# Designing an antibody against a bacterial phosphoesterase

The target is a bacterial phosphoesterase, possibly a single domain of it, and the binder is an antibody Fv.

Target sequence: MRVAVFSDTHDRFPLGLAERFSVGSADEIWHLGDVCEPSGLVEFEQLGVPLRVVQGNCDWDVRWPLSLTLERAGLRFYLTHIPPSPSEVRRDVHAVLHGHTHQPRDEMIGGLRWLNPGSASQPRGGSRAGFAWLEVEGGRLTRWERVLI

Starting design: VH: DVQLQESGPSLVKPSQTLSLTCSVTGDSEESGNWSWIRKFPGNRLEYMGYVNDNGKSFYNPSLKSRISITRDTSKNQYYLDLNSVTTEDTATYYCANLAEDYWGQGTLVTVSA VL: DIVLTQSPATLSVTPGNSVSLSCRASQSVKSSVHWYQQKSHESPRLLIKYASVRASGIPSRFRGRGRGTRFRLSINSVETEDFGMYFCQQSYKKSLTFGGGTKLEIK

Predicted structure:
Amino acid sequence: MRVAVFSDTHDRFPLGLAERFSVGSADEIWHLGDVCEPSGLVEFEQLGVPLRVVQGNCDWDVRWPLSLTLERAGLRFYLTHIPPSPSEVRRDVHAVLHGHTHQPRDEMIGGLRWLNPGSASQPRGGSRAGFAWLEVEGGRLTRWERVLI
Amino acid sequence: DVQLQESGPSLVKPSQTLSLTCSVTGDSEESGNWSWIRKFPGNRLEYMGYVNDNGKSFYNPSLKSRISITRDTSKNQYYLDLNSVTTEDTATYYCANLAEDYWGQGTLVTVSA
Amino acid sequence: DIVLTQSPATLSVTPGNSVSLSCRASQSVKSSVHWYQQKSHESPRLLIKYASVRASGIPSRFRGRGRGTRFRLSINSVETEDFGMYFCQQSYKKSLTFGGGTKLEIK
């Protein structure tokens, strides 16, 4: 199973990104918040695969939850915009995916993997705009690969 | 295959608390916002509020002092309590997950002496 | 409070003809307007999200457009199953609101 993960688009959705997700055979798409302008999601909705969105700081749509707990291929993922403290995360979560900082993240803290794709449009801290491929199979997270835009 | 069903009294007296239950079946995920919406006579819809998967609630400011929305994760149930009702609270009440477009069938609650 | 004003209140149409329903917001809601259909004795059903994106399973004869304060729902070649109530709804603020509705009825 292959997931395209992006975040912090802030009304500036990269041209052609939906096509890259389609050509890359995304089975699902996760947006980790700060969409700001929902019309930017139209081309992603039209790909016909599930689109999951969590609410960020500039988002007001109550249809997007503040967090999502998803189970895929036997792994449990916690999606949120603002990273929680480690003590706030359920012990049965395998990975936390978040945005907010506009900086890529992939680290282990107390046996829990913390992932951030960075910002797709407004990178910070000297990083470049990007998204990430997440792959899971057989109870294992087999890939987390950041891709530059 | 997610189904939502509202249950509770169809008649409540003024000044009492209106209490409704939303039972959710077929949902394997514990994520999202679970909302209550009501439709008044004359077809006006009002968003009442939600409870999320962390148990945190949001309420329409017009109802803030009278409303409570809670959940029991072990039963996959969501509850609406509306205090101090009047005849103006007569409506059809729906539970919903607006992100997934899941709606219950609605239950008519009449507030009458 | 963001007020959504729908017009007309009632729209009579012969099946096969096209109609356009209007929704006006009291302040900008960007693209955060959604359209629901509610037939008699049924729950609301989402038709259009984010002003212009058809929900899953919605026929292409339903089209939405608009941004800011002015939104329209168009139904091309109305079918007999399309009669009922239509509501716009904004989600720009957490205290979301619905419009007063437009009744689509047979002429």
């Amino acid at each position: 199973m292959r997931v395209a993960v992006f975040s912090d688009t802030h009304d500036r959705f990269p041209l052609g990104l939906a096509e890259r997700f389609s050509v890359g055979s995304a089975d699902e798409i996760w947006h980790l918040g700060d969409v700001c302008e929902p019309s930017g999601l139209v081309e992603f909705e039209q790909l016909g695969v599930p689109l999951r969105v969590v609410q960020g700081n500039c988002d007001w749509d109550v249809r997007w939850p503040l967090s999502l707990t998803l189970e895929r291929a036997g792994l449990r993922f916690y999606l949120t915009h603002i990273p929680p403290s480690p003590s706030e995360v359920r012990r049965d979560v395998h990975a936390v995916l978040h945005g907010h900082t506009h900086q890529p993240r992939d680290e282990m803290i107390g046996g829990l993997r913390w992932l951030n794709p960075g910002s797709a449009s407004q990178p910070r801290g000297g990083s470049r705009a990007g998204f990430a491929w997440l792959e899971v199979e057989g109870g294992r997270l087999t890939r987390w690969e950041r891709v530059l835009i | 295959d997610v189904q939502l069903q509202e249950s509770g009294p169809s008649l409540v007296k003024p000044s009492q608390t209106l209490s409704l239950t939303c039972s959710v079946t077929g949902d394997s995920e514990e994520s999202g916002n679970w909302s209550w919406i009501r439709k008044f006579p004359g077809n006006r819809l009002e968003y009442m509020g939600y409870v999320n998967d962390n148990g945190k609630s949001f309420y329409n400011p017009s109802l803030k002092s009278r409303i409570s929305i809670t959940r029991d994760t072990s039963k996959n149930q969501y509850y609406l309590d509306l205090n101090s009702v009047t005849t103006e609270d007569t409506a059809t009440y729906y539970c919903a997950n607006l992100a997934e477009d899941y709606w219950g069938q609605g239950t008519l609650v009449t507030v009458s002496a | 409070d963001i007020v959504l004003t729908q017009s007309p209140a009632t729209l009579s149409v012969t099946p096969g003809n096209s109609v356009s329903l209007s929704c006006r917001a009291s302040q900008s809601v960007k693209s955060s307007v959604h359209w629901y259909q509610q037939k008699s004795h049924e729950s609301p059903r989402l038709l259009i999200k984010y002003a212009s994106v058809r929900a899953s399973g919605i026929p292409s004869r339903f089209r939405g457009r608009g941004r800011g304060t002015r939104f329209r729902l168009s139904i091309n070649s109305v079918e007999t199953e399309d009669f009922g109530m239509y509501f716009c709804q904004q989600s720009y603020k957490k205290s979301l609101t619905f419009g007063g509705g437009t009744k689509l009825e047979i002429k």

The target site centres on a loop running from W60 to P65, flanked by E37, P38, V42 and E45 on the light-chain side and R52 and S67 to T69 on the heavy-chain side. Numbering is sequential along each chain, and antibody residues carry a chain label.

All structures and outcomes here are model predictions, so real binding may differ. Each mutant is built on the current lead and compared with it.

## 1. Heavy-chain 99, light-chain 92 and 93

Problem: What follows from heavy-chain A to I at position 99, with light-chain Y to V at 92 and K to Y at 93?

Solution: The mutant ranks lower, so the starting design stays. The CDR-H3 isoleucine rests on target R63, as alanine does. Both CDR-L3 positions go from grazing target W60 to packing against it, and the tyrosine adds a backbone hydrogen bond. These contacts do not explain the drop.

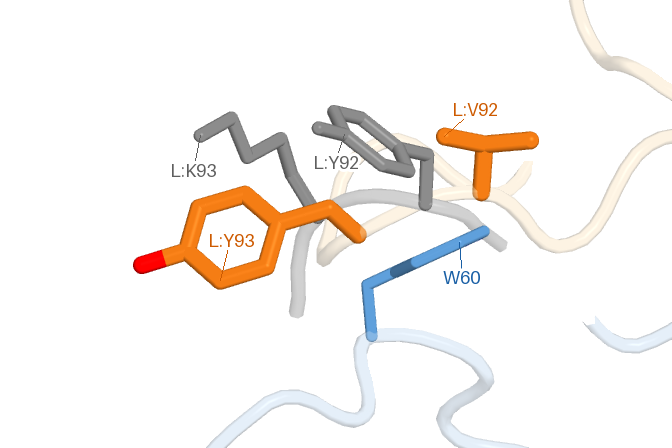
Light-chain Y92V and K93Y beside target W60, with old side chains gray, new ones orange and target residues blue. In every panel, a dashed line is a polar contact in that particular model; the text follows the consensus of the predictions, so the two can differ.

## 2. Light-chain 91

Problem: How does light-chain S to R at position 91 fare?

Solution: It is expected to reduce affinity sharply and is dropped. This CDR-L3 serine hydrogen-bonds to target D61, whereas the mutant yields no reliable binding arrangement. Arginine may be too large here, and target R63 could repel it.

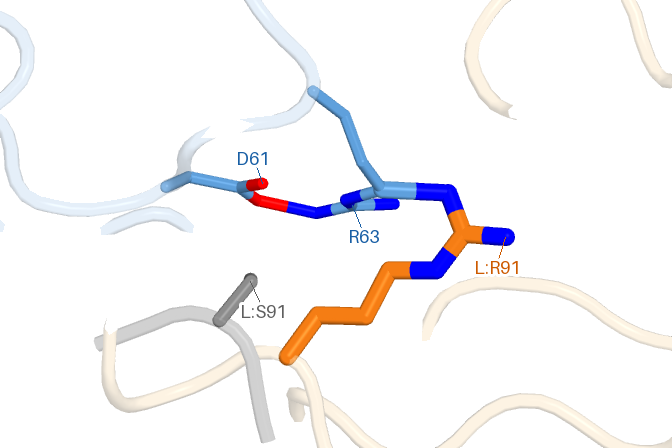
Light-chain S91R with target D61 and R63.

## 3. Light-chain 50

Problem: What does light-chain Y to A at position 50 do?

Solution: The mutant ranks lower and is discarded. The CDR-L2 tyrosine lies against target P38 and W64 and hydrogen-bonds to W64. Alanine only brushes P38, probably leaving this hydrophobic patch poorly covered.

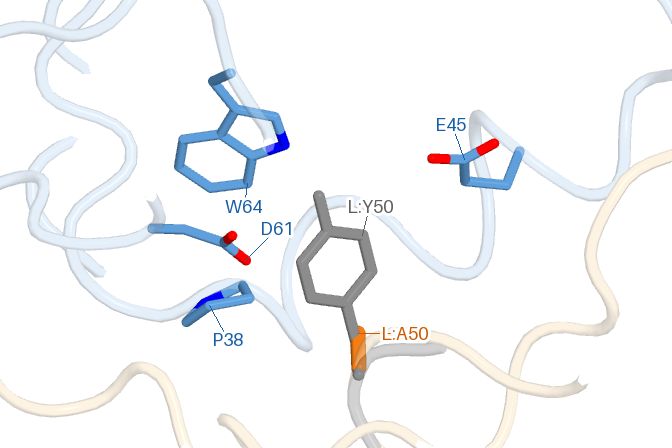
Light-chain Y50A with target P38, E45, D61 and W64.

## 4. Heavy-chain 29 and 30, light-chain 50

Problem: What about heavy-chain E to L at position 29 and E to D at 30, with light-chain Y to L at 50?

Solution: The combination is expected to enhance affinity and becomes the current lead. In CDR-H1, position 29 gives up salt bridges to target R52 and R72, while the previously unengaged position 30 pairs with target R90. Light-chain L50 leaves target W64 for nonpolar contact with P38, L41 and V42, and light-chain V53 reaches target Q46. No single mutation can take the credit.

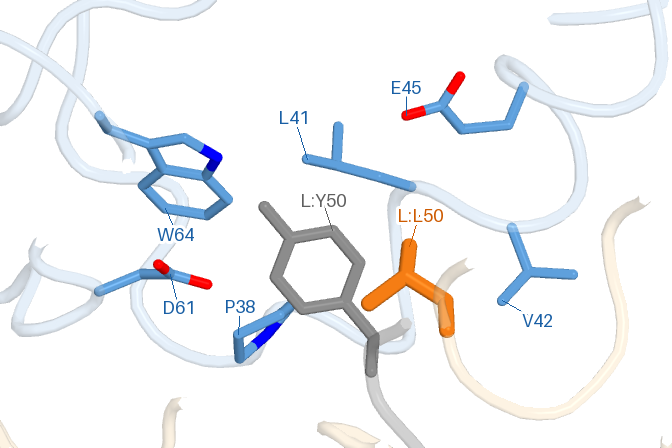
Light-chain Y50L with target P38, L41, V42, E45, D61 and W64.

## 5. Light-chain 50, 91 and 96

Problem: How do light-chain L to S at position 50, S to D at 91 and L to I at 96 fare together?

Solution: They rank far lower and are dropped. The original residues touch target P38, L41 and V42, D61, and V62 respectively, but the mutant cannot be placed with confidence. Lost hydrophobic cover and an acid beside D61 are both plausible causes.

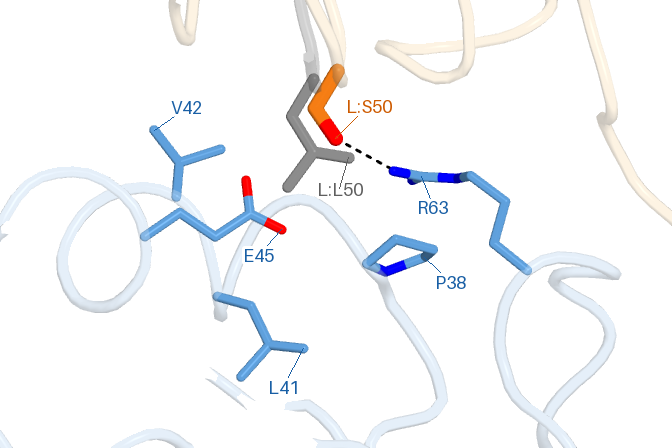
Light-chain L50S with target P38, L41, V42, E45 and R63.

## 6. Light-chain 50 and 95

Problem: What follows from light-chain L to Y at position 50 and S to T at 95?

Solution: This mutant ranks higher and takes over as the current lead. Tyrosine restores the packing and hydrogen bond with target W64, while neither residue at 95 makes lasting contact. The heavy chain also adjusts, gaining backbone-mediated hydrogen bonds to target R52, L68 and T69, although heavy-chain S31 lets go of T69 and heavy-chain N33 loses its bond to V62. Tyrosine seems the likelier contributor, but it is not tested alone.

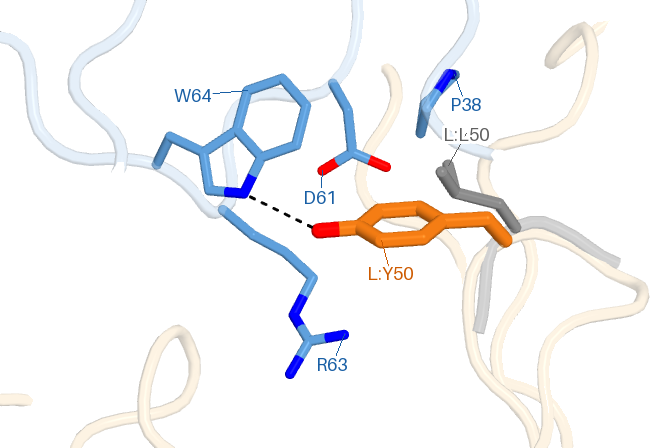
Light-chain L50Y with target P38, D61, R63 and W64, the old binder overlaid on the new pose.

## 7. Heavy-chain 30 and 100

Problem: What is the effect of heavy-chain D to S at position 30 and E to V at 100?

Solution: A large reduction in affinity is expected, and the current lead stands. The aspartate pairs with target R90 and bonds to the T69 backbone, while the CDR-H3 glutamate packs and pairs with target R52. Neither replacement holds a steady contact, so detaching from both arginines is a likely cause.

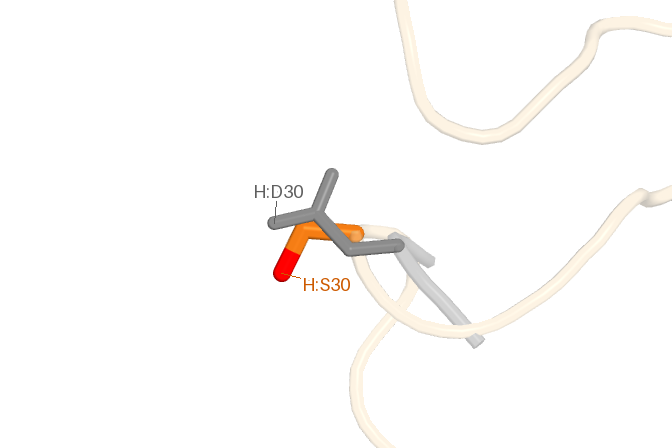
Heavy-chain D30S, with the old binder overlaid on the new pose and no target residue near enough to draw.

## 8. Light-chain 32

Problem: What does light-chain S to G at position 32 do?

Solution: It is expected to enhance affinity and joins the current lead. This CDR-L1 position loses its hydrogen bond to target W60 and now only skims it. However, light-chain Y50 gains packing on W60 and a hydrogen bond to target D61, and light-chain L96 reaches target R63. Removing the side chain may let its neighbours settle closer.

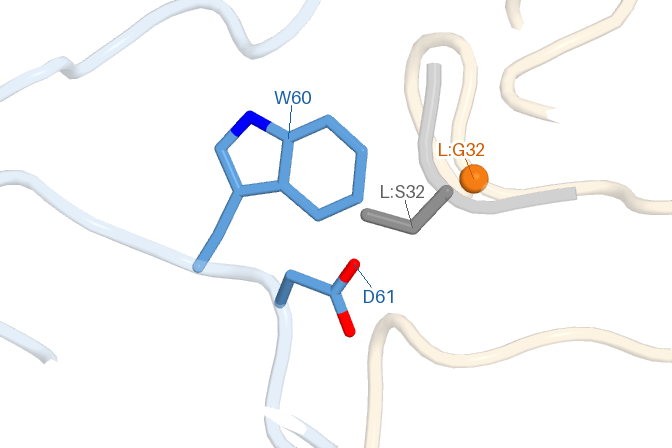
Light-chain S32G with target W60 and D61.

## 9. Heavy-chain 53

Problem: How does heavy-chain D to E at position 53 fare?

Solution: It ranks lower and is set aside. The CDR-H2 aspartate packs against and hydrogen-bonds to both target S67 and L68. Glutamate keeps S67 but loses L68. With the charge unchanged, the extra length probably spoils the fit.

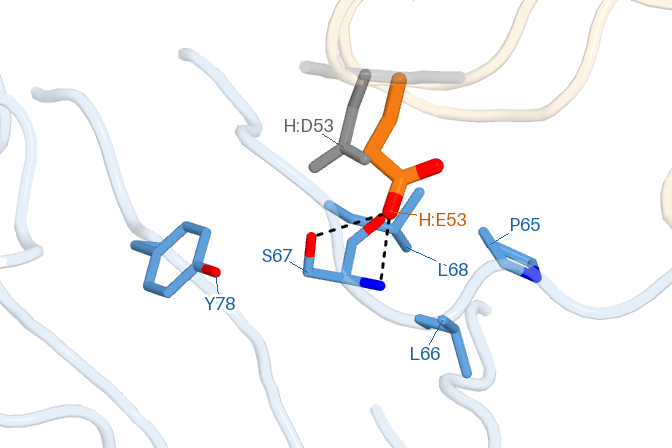
Heavy-chain D53E with target P65, L66, S67, L68 and Y78.

## 10. Heavy-chain 100, light-chain 31 and 32

Problem: What about heavy-chain E to M at position 100, with light-chain S to T at 31 and G to A at 32?

Solution: The mutant falls far lower in rank and is discarded. Threonine preserves the hydrogen bond to target E37, and alanine sits more firmly on target W60. Methionine abandons target R52 and merely grazes R63, while other heavy-chain contacts with R52, P65 and L68 disappear. That loosening may outweigh new hydrogen bonds to R63, though the mutations cannot be separated.

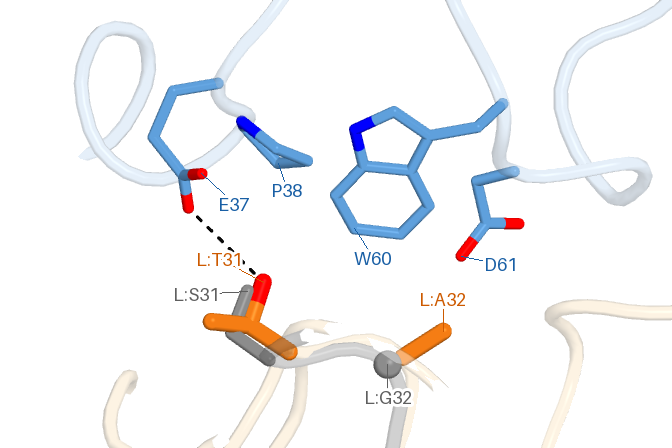
Light-chain S31T and G32A with target E37, P38, W60 and D61.

## 11. Light-chain 91

Problem: What follows from light-chain S to N at position 91?

Solution: This mutation is expected to reduce affinity, so serine stays. Both residues hydrogen-bond to target D61 and the V62 backbone and rest on R63. Light-chain K93 gains a backbone bond to target W60, but light-chain L96 loses R63, suggesting that the larger amide disturbs nearby packing.

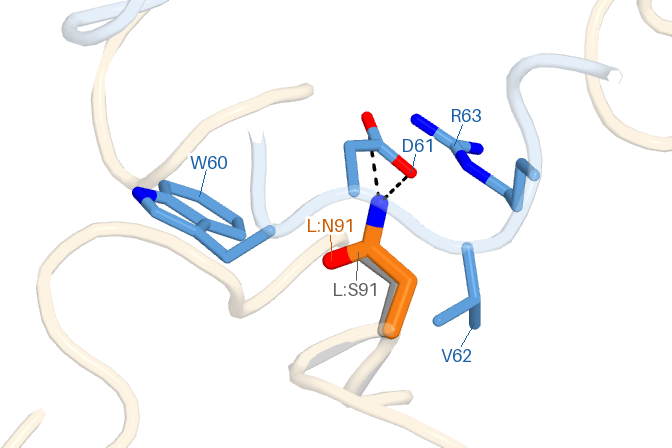
Light-chain S91N with target W60, D61, V62 and R63.

## 12. Heavy-chain 30

Problem: What does heavy-chain D to A at position 30 do?

Solution: Alanine ranks lower and is not kept. The backbone bond to target T69 survives, but the salt bridge to R90 goes, and the heavy chain loses some contact with target R52. This single mutation suggests that the carboxylate itself is useful.

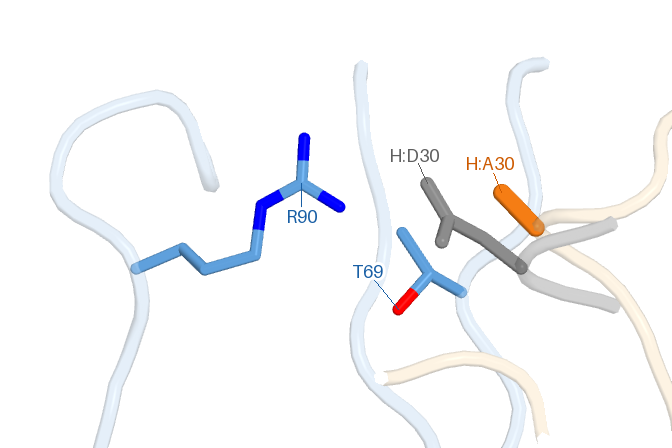
Heavy-chain D30A with target T69 and R90.

## 13. Heavy-chain 53, light-chain 91

Problem: How do heavy-chain D to Q at position 53 and light-chain S to E at 91 fare?

Solution: They are expected to reduce affinity greatly and are dropped. Glutamine keeps a bond to target S67 but trades L68 for P65 and L66. Glutamate pairs with target R63, yet sits close to the like-charged D61. The antibody shifts and heavy-chain D30 loses target T69 and R90, perhaps through crowding and repulsion.

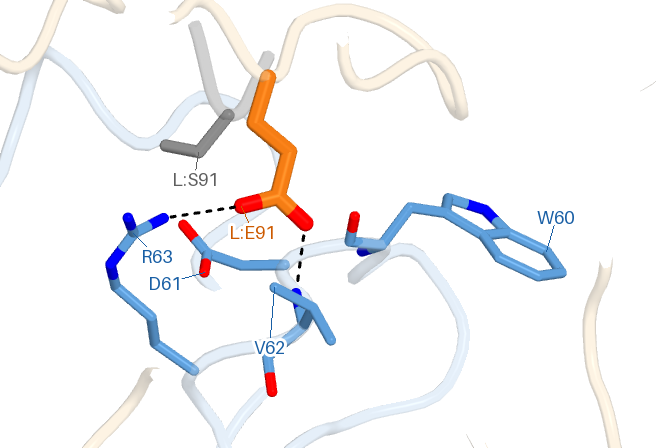
Light-chain S91E with target W60, D61, V62 and R63, the old binder overlaid on the new pose.

## 14. Heavy-chain 99

Problem: What is the effect of heavy-chain A to D at position 99?

Solution: The mutant ranks lower, so alanine remains. Alanine nestles against target R63 and W64. Aspartate touches only R63, forming no salt bridge, and heavy-chain D53 loses its packing on target L68. Partly burying an unpaired charge may be costly.

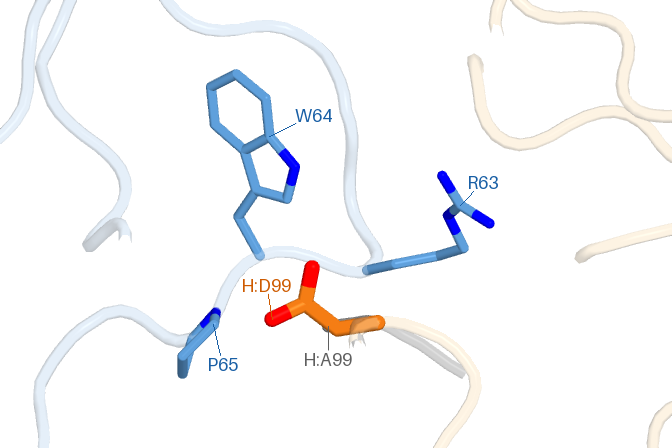
Heavy-chain A99D with target R63, W64 and P65.

## 15. Heavy-chain 98 and 100

Problem: What about heavy-chain L to Q at position 98 and E to R at 100?

Solution: The ranking is about level, and the current lead is retained. Glutamine rests on target R63, as leucine does. Arginine still packs against target R52, but swaps a salt bridge for a close like charge. Packing may therefore matter more than charge here, unless glutamine offsets a loss.

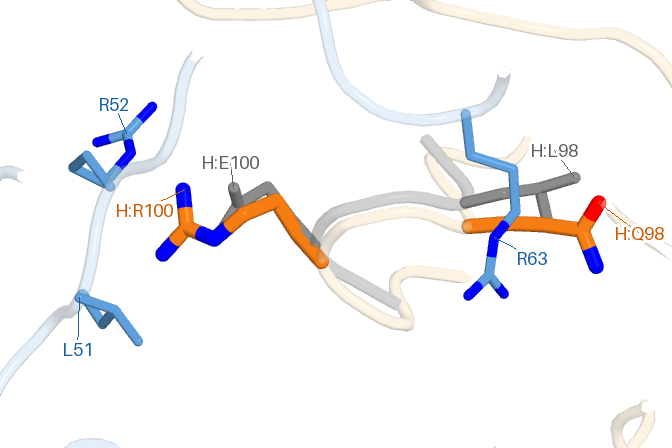
Heavy-chain L98Q and E100R with target L51, R52 and R63.

## 16. Heavy-chain 53, light-chain 93

Problem: What follows from heavy-chain D to N at position 53 and light-chain K to P at 93?

Solution: The pair ranks far lower and is discarded. Asparagine hydrogen-bonds to target S67 but loses L68. Proline packs on target W60 and V62, where lysine only grazes V62, but may strain CDR-L3. Either mutation could be responsible.

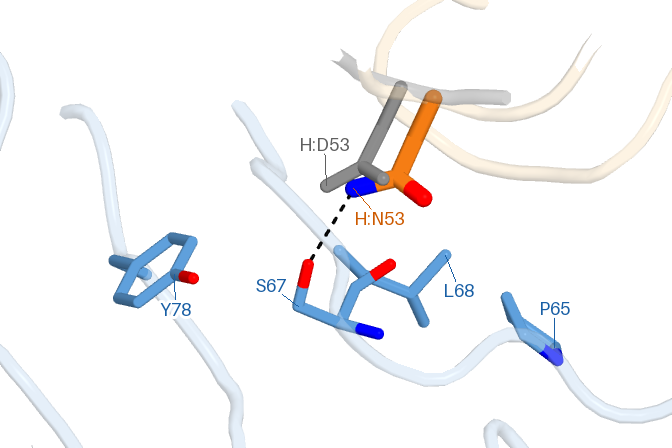
Heavy-chain D53N with target P65, S67, L68 and Y78.

## What this target wants

The best design is mutant 8, which ranks far higher than the start and has a confidently predicted interface. It carries heavy-chain E to L at 29 and E to D at 30, with light-chain S to G at 32 and S to T at 95.

Final design: VH: DVQLQESGPSLVKPSQTLSLTCSVTGDSLDSGNWSWIRKFPGNRLEYMGYVNDNGKSFYNPSLKSRISITRDTSKNQYYLDLNSVTTEDTATYYCANLAEDYWGQGTLVTVSA VL: DIVLTQSPATLSVTPGNSVSLSCRASQSVKSGVHWYQQKSHESPRLLIKYASVRASGIPSRFRGRGRGTRFRLSINSVETEDFGMYFCQQSYKKTLTFGGGTKLEIK

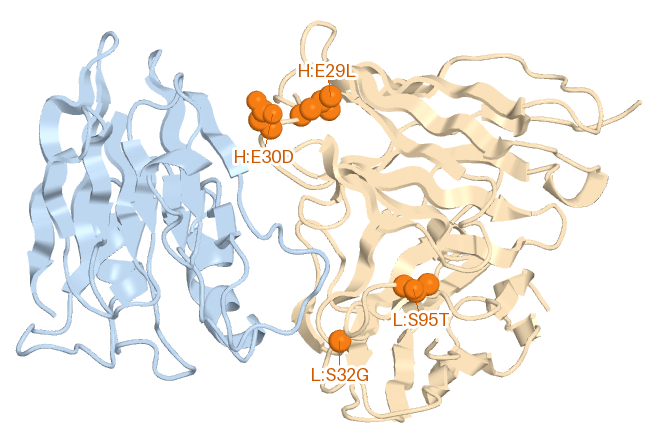
The final complex, with the target pale blue, the binder pale orange and side chains that differ from the start as orange spheres.

On the light chain, the predictions favor tyrosine at 50, spanning target P38 and the W60 to W64 loop, with glycine at 32 apparently making room. Position 91 suits a small serine bonded to target D61. Light-chain K49 and R67 pair with target E45 and E37, although neither is varied.

On the heavy chain, they favor aspartate at 30 for target R90, aspartate at 53 for S67 and L68, and a small alanine at 99 against R63 and W64. Position 100 appears to need a long side chain that stays against target R52, as glutamate and arginine do.

The predictions argue against larger or charged residues at light-chain 91, alanine at light-chain 50, a charge at heavy-chain 99, and mutations that release target L68 or R90. Extra packing on target W60 does not reliably improve a design.